# Exploring a minibinder against a sensor of an ECF-type sigma factor

Target, a sensor of an ECF-type sigma factor from the FCB group: MKMNRFILIIAILNISYTLGQEGKMSFERLKAIKMTFITEKIGLNENEEAFFWRIYNDYEKKIYERSSQKIRSIRKKYFKEIDNISSLEAYKAINQMNNLEHLALELKEKRDLKLLDSLSPNKVLKVQHAEYRFKREMIFKIIKKTNQEAQKQ

Starting minibinder, 69 residues: MTFKDLTRKELIGVIFIVLDTYSDPKEDAEEVAELKSMVKKFTKKQLISVLEQYVRYTGEDALELAGLV

Folding the sequences together gives this model.
Amino acid sequence: MKMNRFILIIAILNISYTLGQEGKMSFERLKAIKMTFITEKIGLNENEEAFFWRIYNDYEKKIYERSSQKIRSIRKKYFKEIDNISSLEAYKAINQMNNLEHLALELKEKRDLKLLDSLSPNKVLKVQHAEYRFKREMIFKIIKKTNQEAQKQ
Amino acid sequence: MTFKDLTRKELIGVIFIVLDTYSDPKEDAEEVAELKSMVKKFTKKQLISVLEQYVRYTGEDALELAGLV
């Protein structure tokens, strides 16, 4: 996708404003907010942004579809019936979940290796740090905002 | 299972797990304690709103992080 960086930044800012006004979010708007935060924290230049986001988003999708979603499915199926599951099905579930967790780690390693093709190790480490900081920033800000609104009544 | 299926105490517990997971136990200790104090005063509706917004902004399923799904 050929998109002017300036137009992309404006679109992301408009999405953030709309989310604040409507209180509703699509999955694409969630990704745009995260993308803005990570881009600003890492300091990606124009040549790096398209490369980074293509790789990053591709692997987030792979990890979700191939691991996280399947683990959640297994937990829903077996944890509800945990006292009634057969030994055979228990062994199967153990192996499935362990293999899926290993796959998620393997995919994250492959993502980081591909990022290293064009990004310095310092920037790739900043990606991991920014992912961690984004979750912290969101929960901190949401709690503080909720508290301020509660005090205004 | 959704956040609406949880009790107020369970919702507080999920928020505390998120805070503890992503905060530095030394550098953030005072701020986290202050945030936890605020959370303990929230109504069930406010607690659900906090978690729904968190999921919307981060894409992370807080129920899964807490081991509930």

The site centres on a target helix whose hydrophobic residues M138, I139, F140, I142 and I143 are flanked by the basic K135, R136 and K144. The binder's first three helices cover this stretch, and the third also reaches target M25 and L30. Farther along, binder D61 and E64 pair with target R72 and R75.

All structures and effects on binding here are computed, not measured, and reflect how a structure prediction model judges the interface. Each candidate is built on the current lead and compared with it, and its replacements are kept only if it does better.

## V50F/R56M/V69Y

What follows from V50F/R56M/V69Y, in the binder's helix 3 and tail?

Result: Predicted binding is greatly reduced. In the lead, V50 rests against target I142 and T146, and R56 against target M25 and L30. The candidate cannot be placed reliably, so its contacts offer no explanation.

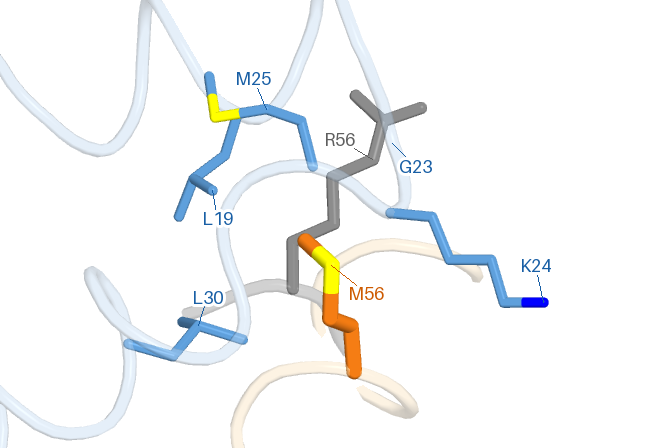
R56M near target M25 and L30, with the old side chain gray, the new one orange and target residues blue. Dashes in these pictures mark polar contacts in a single prediction; the discussion ignores those that don't recur across predictions.

## M38L/V50F

How does M38L/V50F, in helices 2 and 3, fare?

Result: Predicted affinity falls sharply, and no dependable binding arrangement emerges. The original M38 touches target I143 and N147. Both candidates containing V50F do badly, suggesting that a ring is too bulky beside target I142 and T146, though neither isolates it.

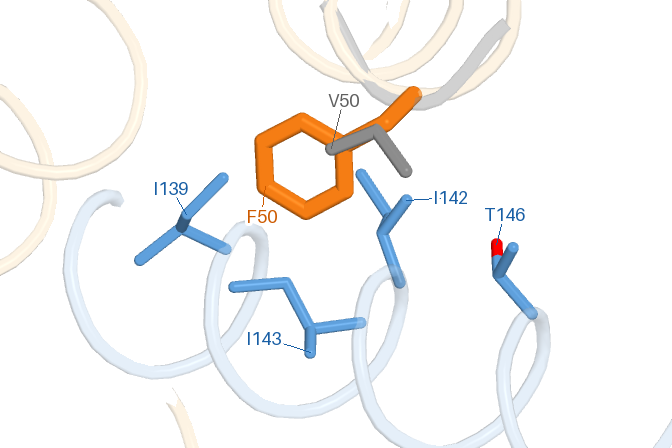
V50F laid onto the earlier pose, near target I142 and T146.

## T2V/Y57M/E64K

What does T2V/Y57M/E64K do at the N-terminus and in helices 3 and 4?

Result: It is predicted to stabilize the complex and becomes the current lead. V2 gains contact with target F79. Flexible M57 keeps target M138 and trades M25 and I142 for L30 and I33. Position 64 switches its salt bridge from target R75 to E101, while binder D61 takes up R75. Any of these changes could contribute.

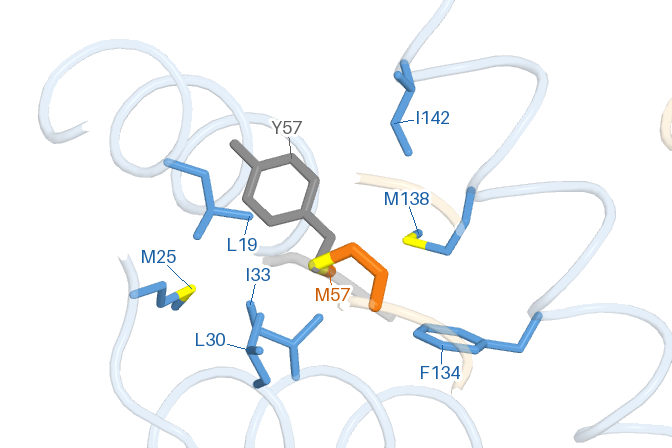
Y57M among target L30, I33 and M138.

## L35P/M38V/Q53R

Does L35P/M38V/Q53R, in helices 2 and 3, help or hurt?

Result: Predicted affinity decreases. R53 adds a hydrogen bond to target T146 and a salt bridge to E149, and V38 keeps its partners, but binder positions 31 and 35 both lose target K144. Proline may disturb helix 2 enough to outweigh the gains.

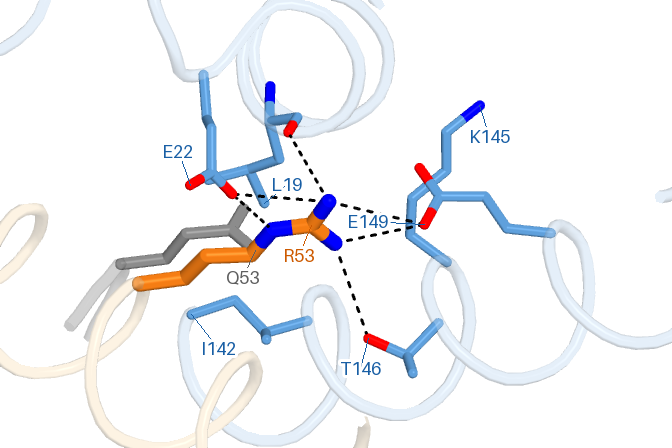
Q53R beside target I142, T146 and E149.

## M57V/E60K

What happens with M57V/E60K, in helix 3 and the following loop?

Result: The pair is predicted to destabilize the complex severely. The shorter V57 retains target M138 but loses L30 and I33. K60 gives up the salt bridge to target K135, which it would tend to repel. Both reach and charge probably matter.

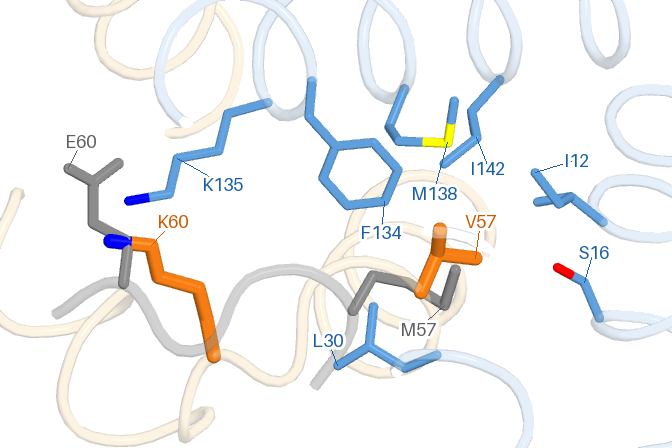
M57V/E60K near target L30, K135 and M138.

## V32W/T58V/E60D

How does V32W/T58V/E60D, in helices 2 and 3 and a loop, compare?

Result: It is inferior by the score. W32 and V58 keep their partners, but D60 leaves target K135 for R72 and R75. The binder shifts, and its M57 loses target I33. Aspartate preserves the charge but may be too short to hold the original arrangement.

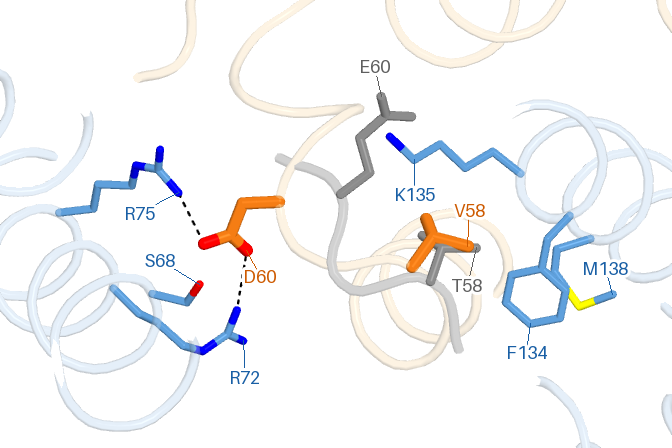
T58V/E60D with target R72, R75, F134 and K135.

## L19F/Q53R/E60R

What is the effect of L19F/Q53R/E60R, in helices 1 and 3 and a loop?

Result: Predicted affinity falls steeply. The binder moves, F19 lacks leucine's contact with target F140, and R60 abandons target K135. R53 again bridges to target E149, apparently too little compensation for the lost hydrophobic contact and reversed charge.

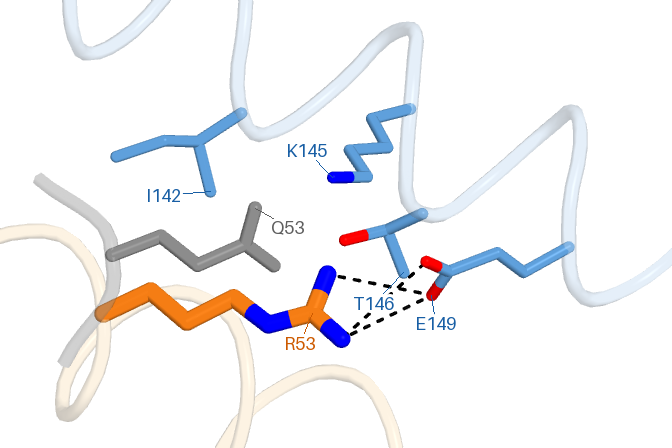
Q53R near target I142 and E149.

## S23V/F42Y/Y54F

Where does S23V/F42Y/Y54F, in two loops and helix 3, leave the design?

Result: Predicted binding is reduced. V23 settles against target F140, Y42 adds hydrogen bonding to the target backbone at I143 and N147, and F54 keeps its partners. Binder R56 loses target L30, but the contacts do not clearly explain the decline.

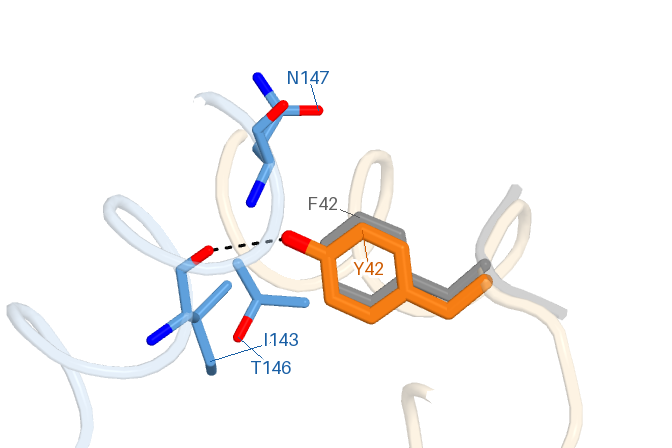
F42Y beside target I143, T146 and N147.

## I15L/F42Q/T58Y

What comes of I15L/F42Q/T58Y, in helix 1, a loop and helix 3?

Result: The candidate is far inferior by the score, and its placement is uncertain. In the lead, F42 meets target I143, T146 and N147, and the small T58 lies against target F134, K135 and M138. Tyrosine might crowd that spot, but the cause is unresolved.

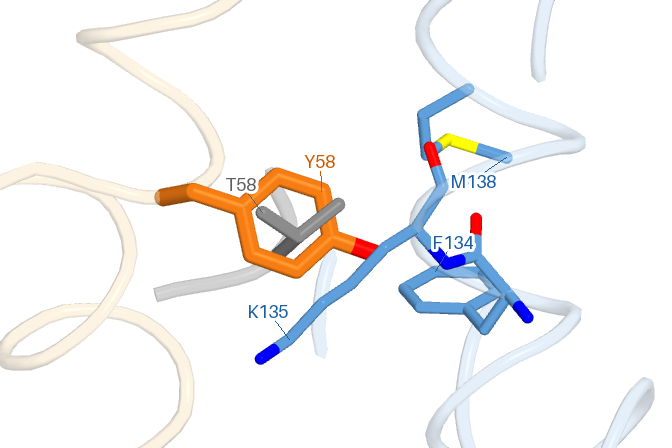
T58Y with target F134, K135 and M138.

## I15G/D28R/R56F

How does the complex respond to I15G/D28R/R56F, across the first three helices?

Result: Predicted affinity decreases greatly, leaving no trustworthy pose. Plausibly, glycine weakens helix 1, while R28 repels target R136, the salt-bridge partner of binder D28. The role of F56, replacing an arginine beside target L30, is unclear.

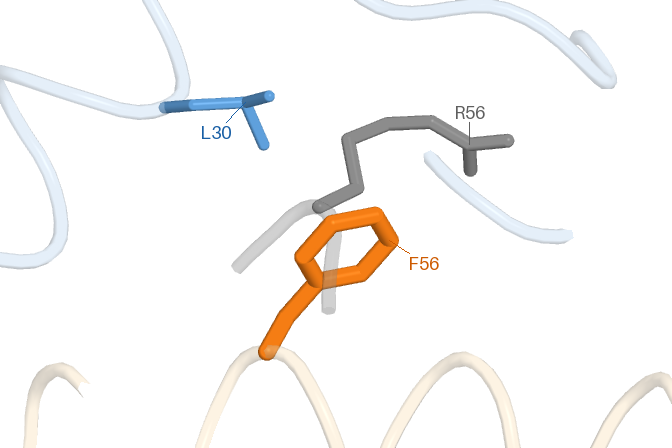
R56F laid onto the earlier pose, beside target L30.

## L68F/V69R

What does L68F/V69R do at the binder's C-terminus?

Result: Predicted affinity rises, making this the current lead. V69 simply rests against target R75, whereas R69 forms a backbone hydrogen bond with it and reaches target M97, N98 and E101. Arginine seems suited to this patch, offering a long stem for the methionine, a hydrogen bond for the asparagine and a charge for the glutamate, which binder K64 releases. F68 only grazes target R75 and F79, although its share cannot be separated.

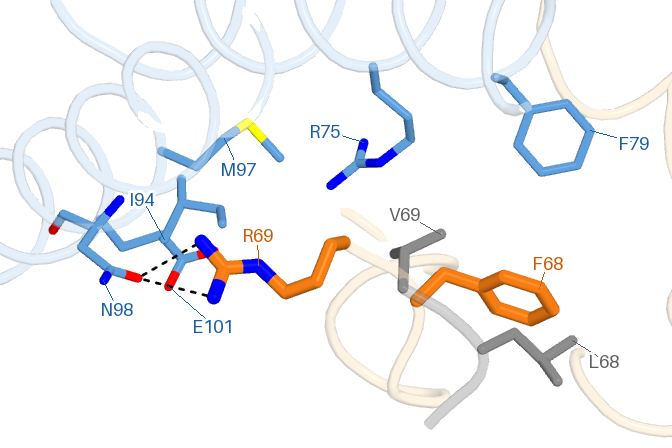
L68F/V69R among target R75, F79, M97, N98 and E101.

## Q46R/E60L/R69E

How does Q46R/E60L/R69E, in helix 3, a loop and the tail, fare?

Result: Predicted binding is much reduced. L60 cannot pair with target K135, and E69 leaves target M97, N98 and E101 for a salt bridge with R75. R46 gains target A150 and Q153, which seemingly cannot offset the broken charge pairs.

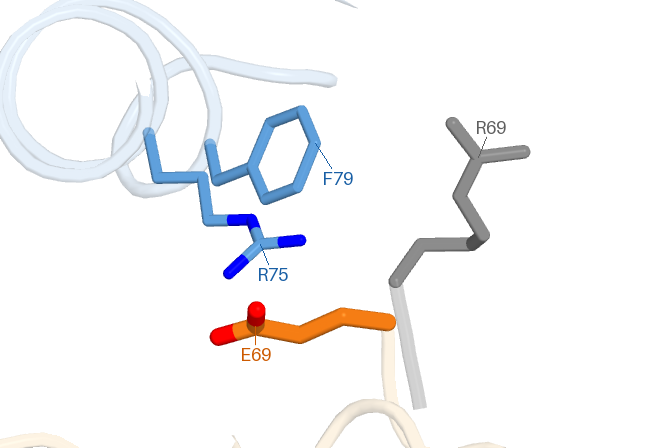
R69E near target R75 and F79, with the old binder laid onto the new pose.

## E52D/R56M

Does E52D/R56M, within helix 3, help or hurt?

Result: It is predicted to destabilize the complex. Position 52 has no lasting target contact either way. M56 still touches target L30 but loses arginine's hydrogen bond to target S26. That loss may be responsible, as may aspartate's poorer fit to a helix.

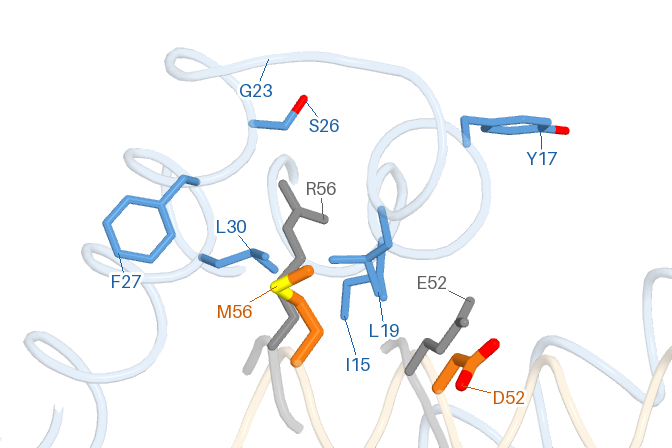
E52D/R56M with target S26 and L30.

## L35M/D61R/L63I

What follows from L35M/D61R/L63I, in helix 2, a loop and helix 4?

Result: Predicted affinity falls a long way. M35 keeps leucine's partners. R61 exchanges target R75 for I71 and E101, I63 only brushes target R75, and binder V2 loses it too. A looser hold on that arginine is a likely cause.

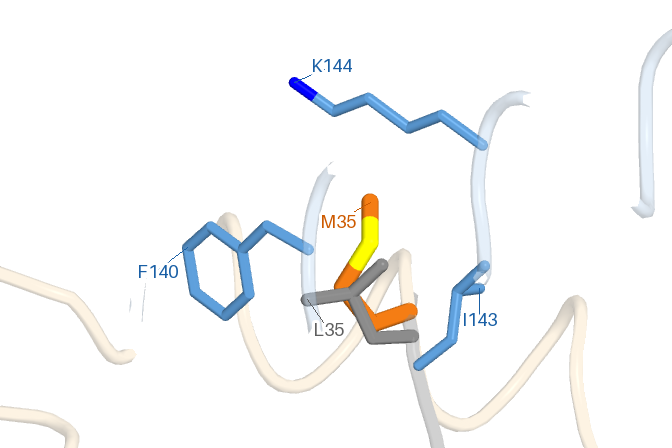
L35M beside target F140, I143 and K144.

## I17T/F42Q/Y54W

What happens with I17T/F42Q/Y54W, in helix 1, a loop and helix 3?

Result: Predicted binding is improved, and all three replacements enter the current lead. W54 keeps target K135 and I139, extends over M138 and I142, and donates a hydrogen bond to the K135 backbone. T17 makes no persistent contact, and Q42 retains only target T146. The broad indole ring is therefore a plausible contributor, though it is not tested alone.

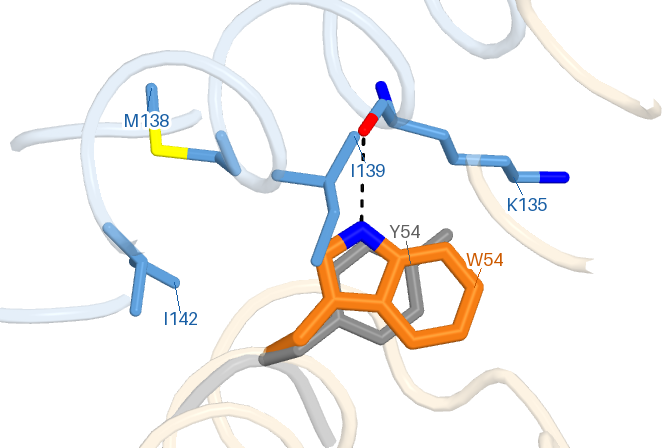
Y54W among target K135, M138, I139 and I142.

## L19M/S49H/K64Y

How does L19M/S49H/K64Y, in helices 1, 3 and 4, compare?

Result: By the score, it is greatly inferior. M19 loses target F140, Y64 swaps the salt bridge with target E101 for contact with R75, and H49 scarcely reaches target T146. Binder V2 and D5 also leave target F79, so several losses may add up.

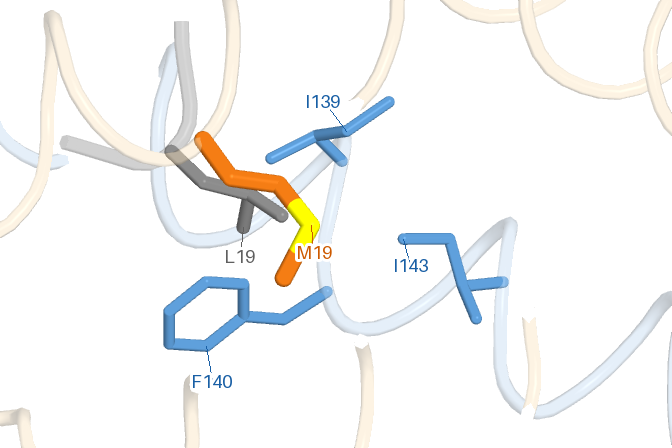
L19M near target I139, F140 and I143.

## L19R/D28E/Q53N

What is the effect of L19R/D28E/Q53N, across the first three helices?

Result: Predicted affinity decreases sharply, with no reliable placement. R19 would bring charge against the hydrophobic target I139, F140 and I143, a probable penalty. The other replacements alter the length of side chains that meet target R136 and I142.

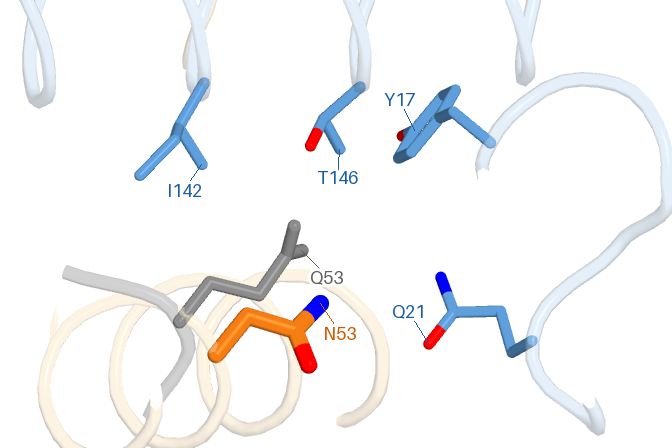
Q53N laid onto the earlier pose, near target I142 and T146.

## L35E/Q46H/R69I

What comes of L35E/Q46H/R69I, in helices 2 and 3 and the tail?

Result: The set is predicted to destabilize the complex strongly. I69 touches target M97 but forfeits the polar bonds to target R75, N98 and E101. H46 adds target A150. E35 gains a salt bridge to target K144, yet its charge may be costly against target F140 and I143.

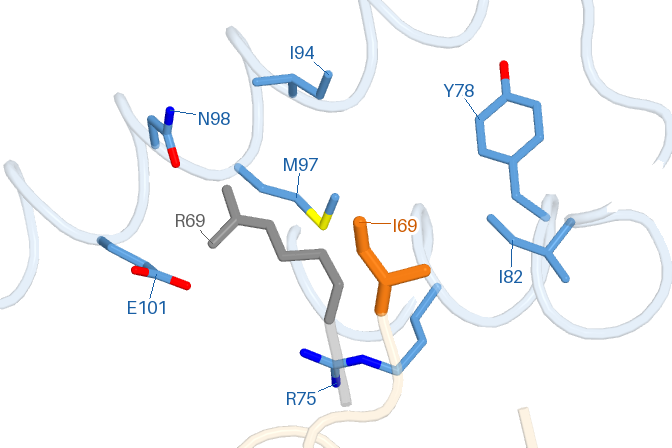
R69I among target R75, M97, N98 and E101.

## The resulting design

Best design overall: MVFKDLTRKELIGVIFTVLDTYSDPKEDAEEVAELKSMVKKQTKKQLISVLEQWVRMTGEDALKLAGFR

It carries T2V/Y57M/E64K, L68F/V69R and I17T/F42Q/Y54W. Its predicted binding is greatly improved over the start, and its interface is modelled with confidence.

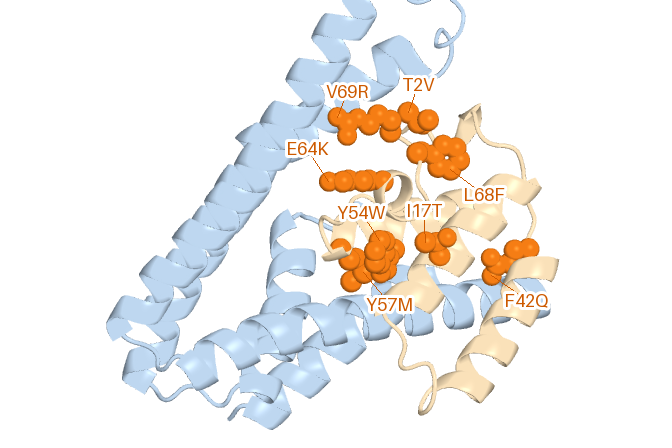
The whole final complex, with the target pale blue, the binder pale orange and side chains that differ from the start as orange spheres.

## What does this target want from a binder?

Because replacements come in groups, preferences at single positions are inferences. Against the target's hydrophobic stretch from M138 to I143, the predictions favor leucine at binder positions 19 and 35, a compact valine at 50 and a broad tryptophan at 54. Methionine at 57 links that stretch to target L30 and I33.

Around this core, they favor complementary charges: binder D28 with target R136, binder E60 with target K135, binder D61 with target R75, and binder K64 and R69 with target E101. Arginine at 56 supplies a hydrogen bond near target M25, while the binder's nonpolar V2 and F68 cover target F79.

The predictions disfavor candidates that reverse those charges, shorten binder M57 or E60, put charge at 19 or 35, place aromatic rings at 50 or 58, or introduce proline or glycine into the helices. An extra polar bond at the rim does not appear to repay the loss of established contacts.